# Designing a nanobody against a Cohnella zeiphila PxKF domain-containing protein

Target, the PxKF domain-containing protein from Cohnella zeiphila: MEEKIKYAATESVFKQGSTVPVKFRLLDKTGAAITDAKATIMIAEVVNDKVGEEQEAVSTSGAVSGNEFRYDKTEGLYIFNLSTKSLHEGMYQIKIQYASDSTLNAANTEYVNLRLR

Starting nanobody, numbered sequentially along its chain: EVQLQASGGGLVQAGGSLRLSCAASGRTSSSNIYAWFRQAPGKEREFVTAIIGSDGSTSYTDSVKGRFTISRDNAKNTVYLEMNSLKPEDTAVYYCATSTLLIIIGNQYVAPADYWGQGTQVTVSS

A model of the two together, with the target as the first chain:
């Protein structure tokens, strides 16, 4: 089975120690919002183009359970406020996984990169 | 599986205009976001613009805002990039891509691309 190649074409750069909001919109085949998905975020350091071990991303919000996104009805987006306080400077890959009944039970995974300086 | 074919590139003088096309085929109904990226020689691929299929929302990188326009013709399963007021800095291979997600990190749009088309060369002469 061929794996899809997934990557962000644009590298985002943030100050180490800052809060980095991560947001996405999830739509079904008709373009309607999917508001009940379970979405989680993992993070791994990338050294010399090799992705290291994944770990659960840490939120700065006390209202978030572990590494799970919250759906914001006002913005229509899933939101996770990523803490970078426990991360050193470097390149990282973020993995977002989401699933709901509307996605036909297929696990869906997206990858994006960020750099902390 | 989605297949994308970009076309419409070419050589144009600075200040000129071009219209790129990206024809989609296959299982296009599962694709919610279409985007254009570009890659200049010796540089990394960069995001240019995206359109969210069902609601028509668009986003543009700052360097093309006001000059480039993305649009979609659902009947033809085709996405267009109208490029006006072209500059030598716009010279690049332009790629179209599609995904189910458009992600925002901080205040920047990131379009992870599940499927990519072959690129089309745009060359802007001074």
């Amino acid at each position: 089975m061929e794996e899809k190649i997934k990557y962000a074409a644009t590298e985002s750069v943030f100050k180490q120690g800052s809060t980095v909001p991560v947001k996405f919109r999830l739509l079904d085949k008709t373009g309607a919002a999917i508001t009940d998905a379970k979405a989680t975020i993992m993070i791994a350091e990338v050294v010399n183009d090799k992705v290291g071990e994944e770990q659960e991303a840490v939120s700065t919000s006390g209202a978030v359970s572990g590494n799970e996104f919250r759906y914001d009805k006002t913005e229509g987006l899933y939101i996770f406020n990523l803490s970078t306080k426990s991360l050193h400077e470097g390149m990282y890959q973020i993995k977002i996984q989401y699933a709901s009944d509307s996605t036909l039970n297929a696990a869906n995974t997206e990858y994006v990169n960020l750099r902390l300086r | 599986e989605v297949q994308l074919q970009a076309s419409g590139g070419g050589l144009v003088q600075a200040g000129g205009s071009l219209r790129l096309s990206c024809a989609a085929s296959g299982r296009t109904s599962s694709s919610n976001i279409y985007a254009w990226f570009r890659q200049a020689p010796g540089k990394e691929r960069e995001f240019v613009t995206a359109i969210i299929g069902s609601d028509g929302s668009t986003s543009y990188t700052d360097s093309v805002k006001g000059r480039f326009t993305i649009s979609r013709d659902n009947a033809k399963n085709t996405v267009y990039l109208e490029m006006n007021s072209l500059k030598p800095e716009d010279t690049a291979v332009y790629y179209c891509a599609t995904s189910t997600l458009l992600i925002i990190i901080g205040n920047q749009y990131v379009a992870p691309a599940d499927y990519w088309g072959q690129g089309t060369q745009v060359t802007v002469s001074s």

Nothing here has been measured in an assay; all structures and effects on binding are a model's predictions.

## The CDR3 strand and its flanks

What happens when the binder takes L101->W, I104->A and I105->N together? L101 rests against target F24, Y98 and E110, I104 pairs backbones with target K23, and I105 contacts target F14 and V112.

Result: The variant ranks far lower than the starting design, which remains the incumbent. It cannot be placed reliably on the target, so its contacts are unknown. Tryptophan may be too bulky, or asparagine too polar for a hydrophobic patch.

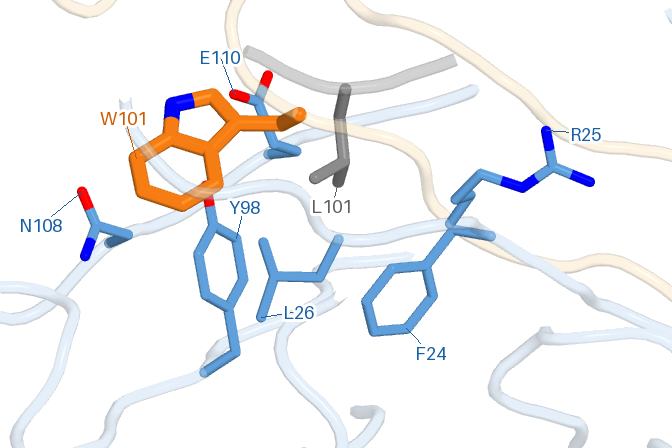
L101->W overlaid on the earlier pose near target F24, Y98 and E110, with the old side chain gray, the new one orange and target residues blue. Dashes in these pictures mark polar contacts in a single prediction; the text counts only contacts that most of the models share.

How do I104->E and G106->F fare? Both original residues make backbone hydrogen bonds, I104 to target K23 and G106 to target P21.

Result: Predicted binding is reduced, and no dependable binding mode emerges. A large ring in place of glycine may disturb the backbone pairing, although the new charge at 104 could also be responsible.

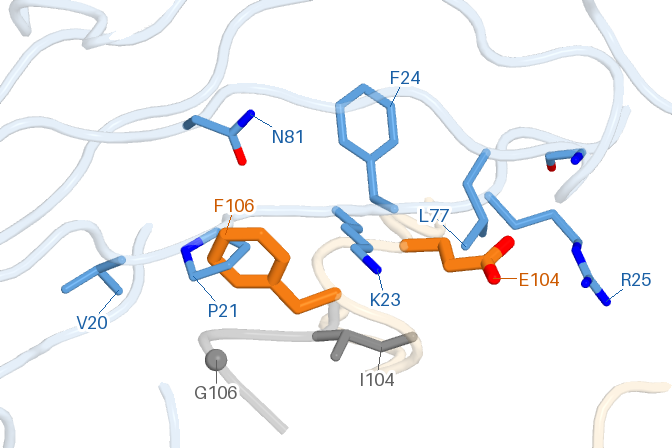
G106->F and I104->E overlaid on the earlier pose, with target V20, P21, K23 and R25.

What follows from Y34->M, Q108->G and A111->R? Y34 in CDR1 has no consistent target contact, Q108 hydrogen-bonds to target S12, and A111 grazes target Y7.

Result: The combination is predicted to be deleterious. Its placement is uncertain, so the contacts cannot say which mutation is to blame.

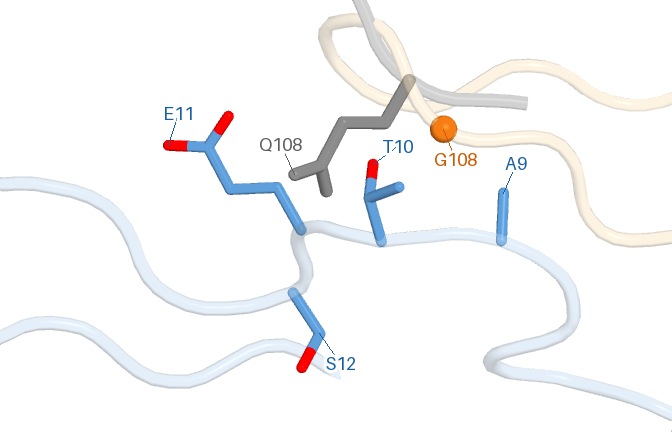
Q108->G beside target T10, E11 and S12.

What do Q108->N and D114->S do? Q108 has its hydrogen bond to target S12, while D114 lies near the similarly charged target E110.

Result: Predicted binding is unchanged, and the starting design stays. N108 only brushes target S12 and F14, and S114 has little contact with target E110. Relief of repulsion may offset the lost hydrogen bond, or neither may matter much.

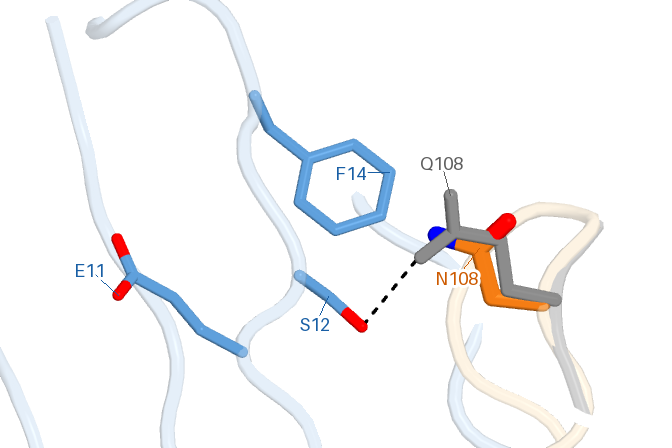
Q108->N with target E11, S12 and F14.

And if D114->S comes with L101->P and I104->P? Besides the acid near target E110, this replaces the leucine against target F24, Y98 and E110 and the isoleucine paired with target K23.

Result: Predicted affinity falls sharply, with no trustworthy pose. The prolines are the likely cause, since D114->S is tolerated in the previous variant. Proline lacks an amide hydrogen and restricts the backbone, which suits a paired strand poorly.

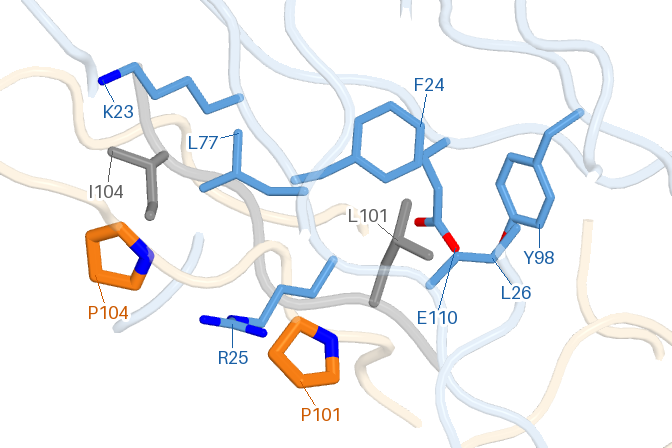
L101->P and I104->P near target K23, F24, Y98 and E110.

## CDR1 and the side chains of CDR3

What is the effect of N32->Y and A111->F? N32 lies against target L27, and A111 makes only glancing contact with target Y7.

Result: This variant ranks higher and becomes the incumbent. The pose shifts: Y32 hydrogen-bonds to the backbone of target K29 and leans on target G31, while F111 pairs backbones with target Y7. Binder framework residues R45 and W116 also reach target I5. The wider footprint probably helps, though neither mutation can be credited alone.

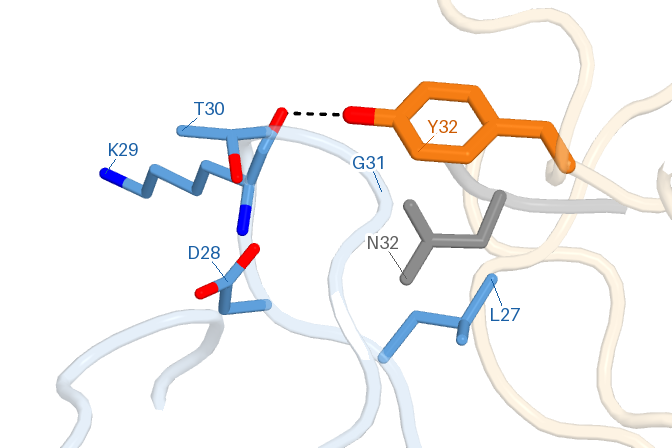
N32->Y beside target L27, K29 and G31.

How does this incumbent respond to S29->E, G53->A and L101->F? S29 skims target T30 and G31, G53 skims target R25, and L101 now sits against target F24 and E110.

Result: The set is predicted to be neutral and is not kept. F101 adds contacts with target L26 and Y98, E29 stays peripheral, and A53 has no lasting partner. As the pose shifts, the binder's CDR2 region reaches target K4 and I5, but Y32's hydrogen bond and the framework contacts with target I5 disappear. Gains and losses may cancel.

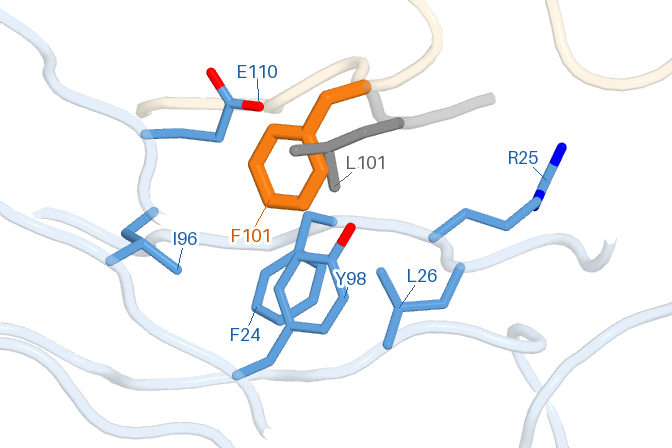
L101->F among target F24, L26, Y98 and E110.

What comes of S31->R and Y109->Q? S31 has a backbone hydrogen bond to target R25 and touches target G31, while Y109 just reaches target A8 and A9.

Result: The variant ranks about level with the incumbent, which stays. R31 keeps the contact with target G31 without the hydrogen bond, suggesting that bond is dispensable. Q109 merely grazes target Y7.

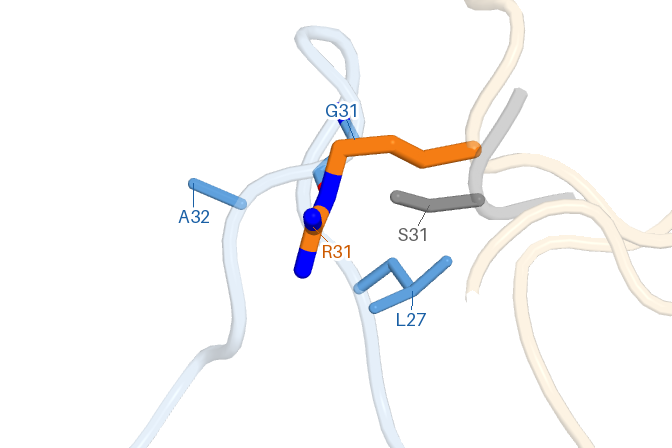
S31->R near target L27, G31 and A32.

Where do I105->E and V110->L leave the design? I105 nestles among target F14, V22 and V112, and V110 meets target A8 and V112.

Result: Predicted binding is greatly reduced, and the binder has no reliable placement. Burying a carboxylate among hydrophobic side chains is costly, making I105->E the likelier cause, though the larger leucine could add crowding.

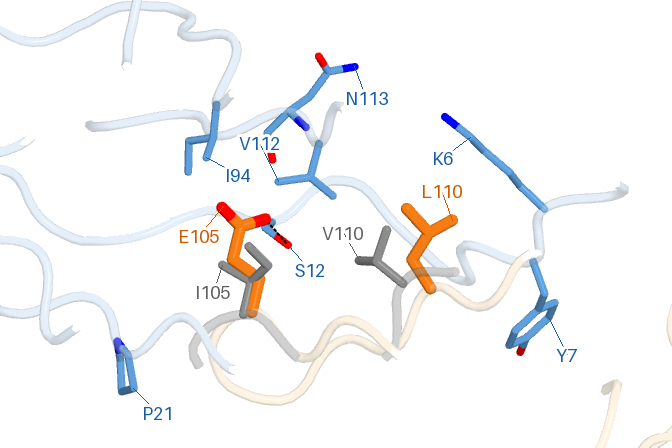
I105->E and V110->L with target P21, I94 and V112.

What about L101->I, L102->F and P112->T? L101 contacts target F24 and E110, L102 pairs backbones with target R25, and P112 rests on target E110.

Result: Predicted affinity holds steady, so the incumbent is retained. I101 additionally reaches target L26 and Y98, F102 preserves the backbone pairing, and T112 touches target K4 and hydrogen-bonds to target E110. New contacts elsewhere, including a salt bridge from binder R45 to target E3, may be offset as Y32 loses its hydrogen bond and I105 leaves target V22.

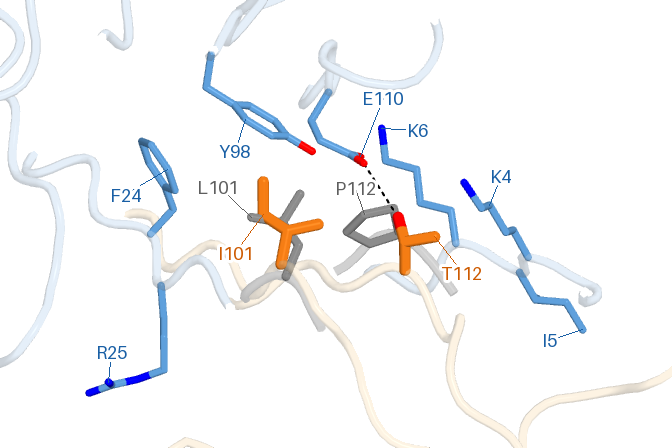
L101->I and P112->T near target K4, F24, Y98 and E110.

## Around target E110

How do S29->N and L101->Y compare with the incumbent? S29 lightly touches target T30 and G31, and L101 lies against target F24 and E110.

Result: The variant ranks lower. N29 sits much as serine does. Y101 contacts target L26, Y98 and E110 and hydrogen-bonds to that Y98, but leaves target F24, while binder I103 loses target I96. Since phenylalanine is tolerated at 101, a hydroxyl on the rigid ring may be awkward to fit, though the mutation is not tested alone.

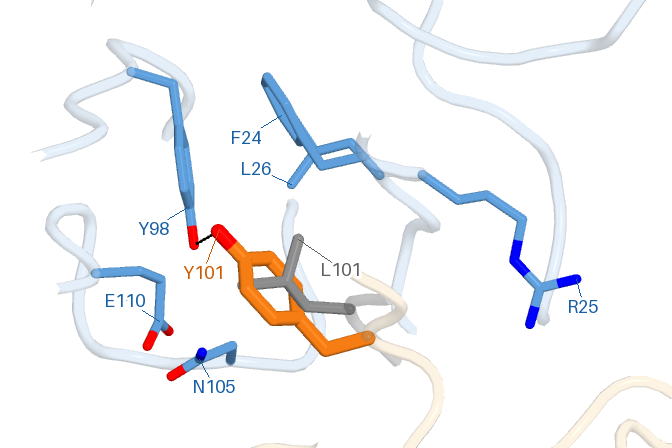
L101->Y among target F24, L26, Y98 and E110.

What happens with two glutamines, I33->Q and P112->Q? I33 is at the fringe of target R25, and P112 sits on target E110.

Result: The pair is predicted to be neutral and is set aside. Q33 remains marginal, and Q112 hydrogen-bonds to the backbone of target Y111. That bond may compensate for a shifted pose in which Y32 loses its hydrogen bond, binder R45 leaves target I5, and I103 leaves target I96.

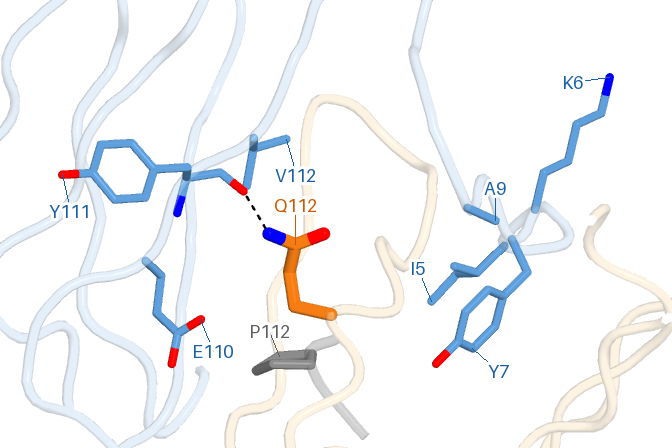
P112->Q beside target E110, Y111 and V112.

How does the binder take I103->T and P112->A? I103 fits against target I96, E110 and V112, and P112 also contacts target E110.

Result: Predicted affinity falls steeply. T103 retains only target V112, A112 makes no stable contact, and binder R45 loses target I5. Position 112 accepts other residues, which points toward the smaller, more polar side chain at 103. However, those replacements at 112 form hydrogen bonds, whereas A112 forms none, so both mutations may contribute.

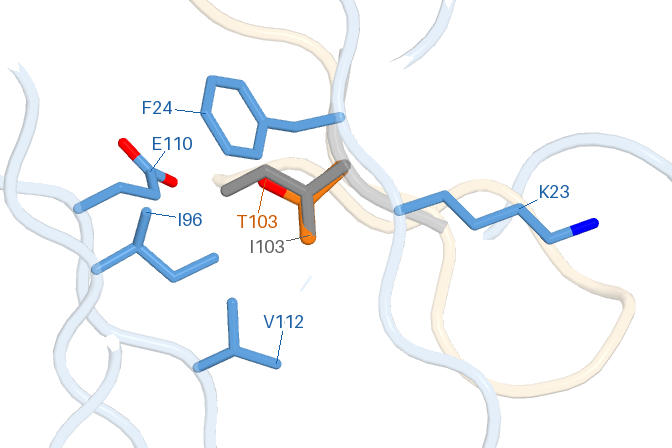
I103->T with target F24, I96, E110 and V112.

What do S31->N, L101->R and Q108->H bring? S31 bonds to target R25 and touches target G31, L101 meets target F24 and E110, and Q108 hydrogen-bonds to target T10 in the incumbent's pose.

Result: Predicted binding is improved, and all three mutations join the incumbent. R101 lies along target L26, Y98 and E110, hydrogen-bonding to the tyrosine and forming a salt bridge with the glutamate. N31 keeps target G31 and H108 rests on target S12, while framework contacts with target I5 and Y7 are lost. Arginine's flexible stem and charged tip plausibly suit this partly hydrophobic, partly acidic site, but its contribution is not isolated.

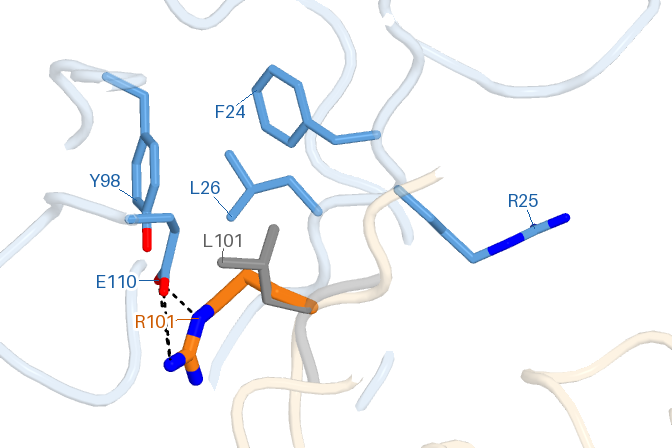
L101->R among target F24, L26, Y98 and E110.

## CDR2 and target R25

What is the effect of I52->D and Y109->W? I52 lies against target R25, and Y109 in CDR3 only brushes target Y7.

Result: Predicted affinity rises greatly, making this variant the incumbent. D52 stays against target R25 and adds a salt bridge, whereas W109 just grazes target A8. Binder S54 also reaches target R25, binder R27 meets target K29, and N31 hydrogen-bonds to the backbone of target G31, although I33 loses target L27. Charge pairing is the most evident explanation, but the two mutations are never separated.

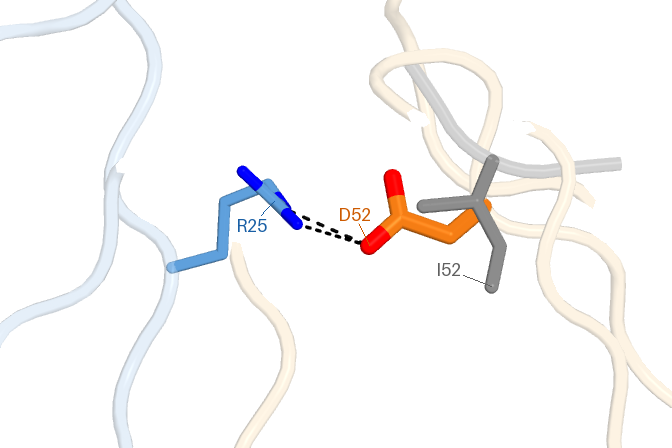
I52->D beside target R25.

## The whole interface

The best design ranks far higher than the start and has a confidently predicted interface. It carries S31->N, N32->Y, I52->D, L101->R, Q108->H, Y109->W and A111->F.

Final nanobody: EVQLQASGGGLVQAGGSLRLSCAASGRTSSNYIYAWFRQAPGKEREFVTAIDGSDGSTSYTDSVKGRFTISRDNAKNTVYLEMNSLKPEDTAVYYCATSTRLIIIGNHWVFPADYWGQGTQVTVSS

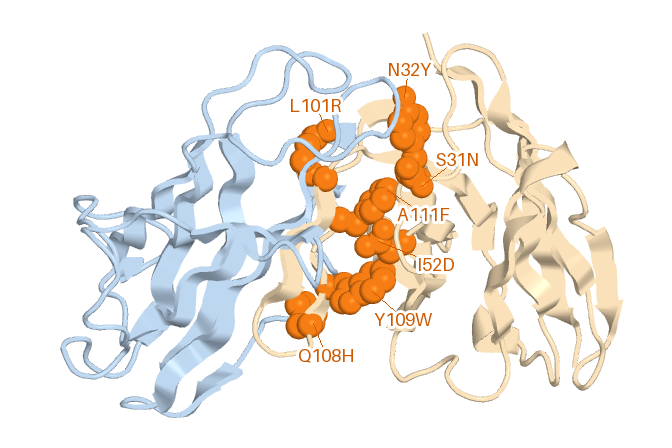
The whole final complex, with the target pale blue, the binder pale orange and side chains that differ from the start as orange spheres.

The predictions favor a CDR3 that runs along the target as a strand, with binder T100, L102, I104 and G106 pairing backbones with target L27, R25, K23 and P21. Between these, they favor hydrophobic side chains at 103 and 105, which together with binder V110 cover target F14, V22, F24, I96 and V112. At binder 101, leucine, isoleucine and phenylalanine appear acceptable, while the highest-ranked designs use arginine to reach target Y98 and E110.

Around this core, the favored design places the acids D52 and D55 at target R25, with N31 and Y32 hydrogen-bonding to the backbone of the target's K29 to G31 loop. Binder 112 appears to accept proline or a hydrogen-bonding side chain.

Judging from combined mutations only, the predictions argue against prolines within the paired strand, polar or charged residues at 103 and 105, tryptophan or tyrosine at 101, and an acid at 104 together with a bulky residue at 106.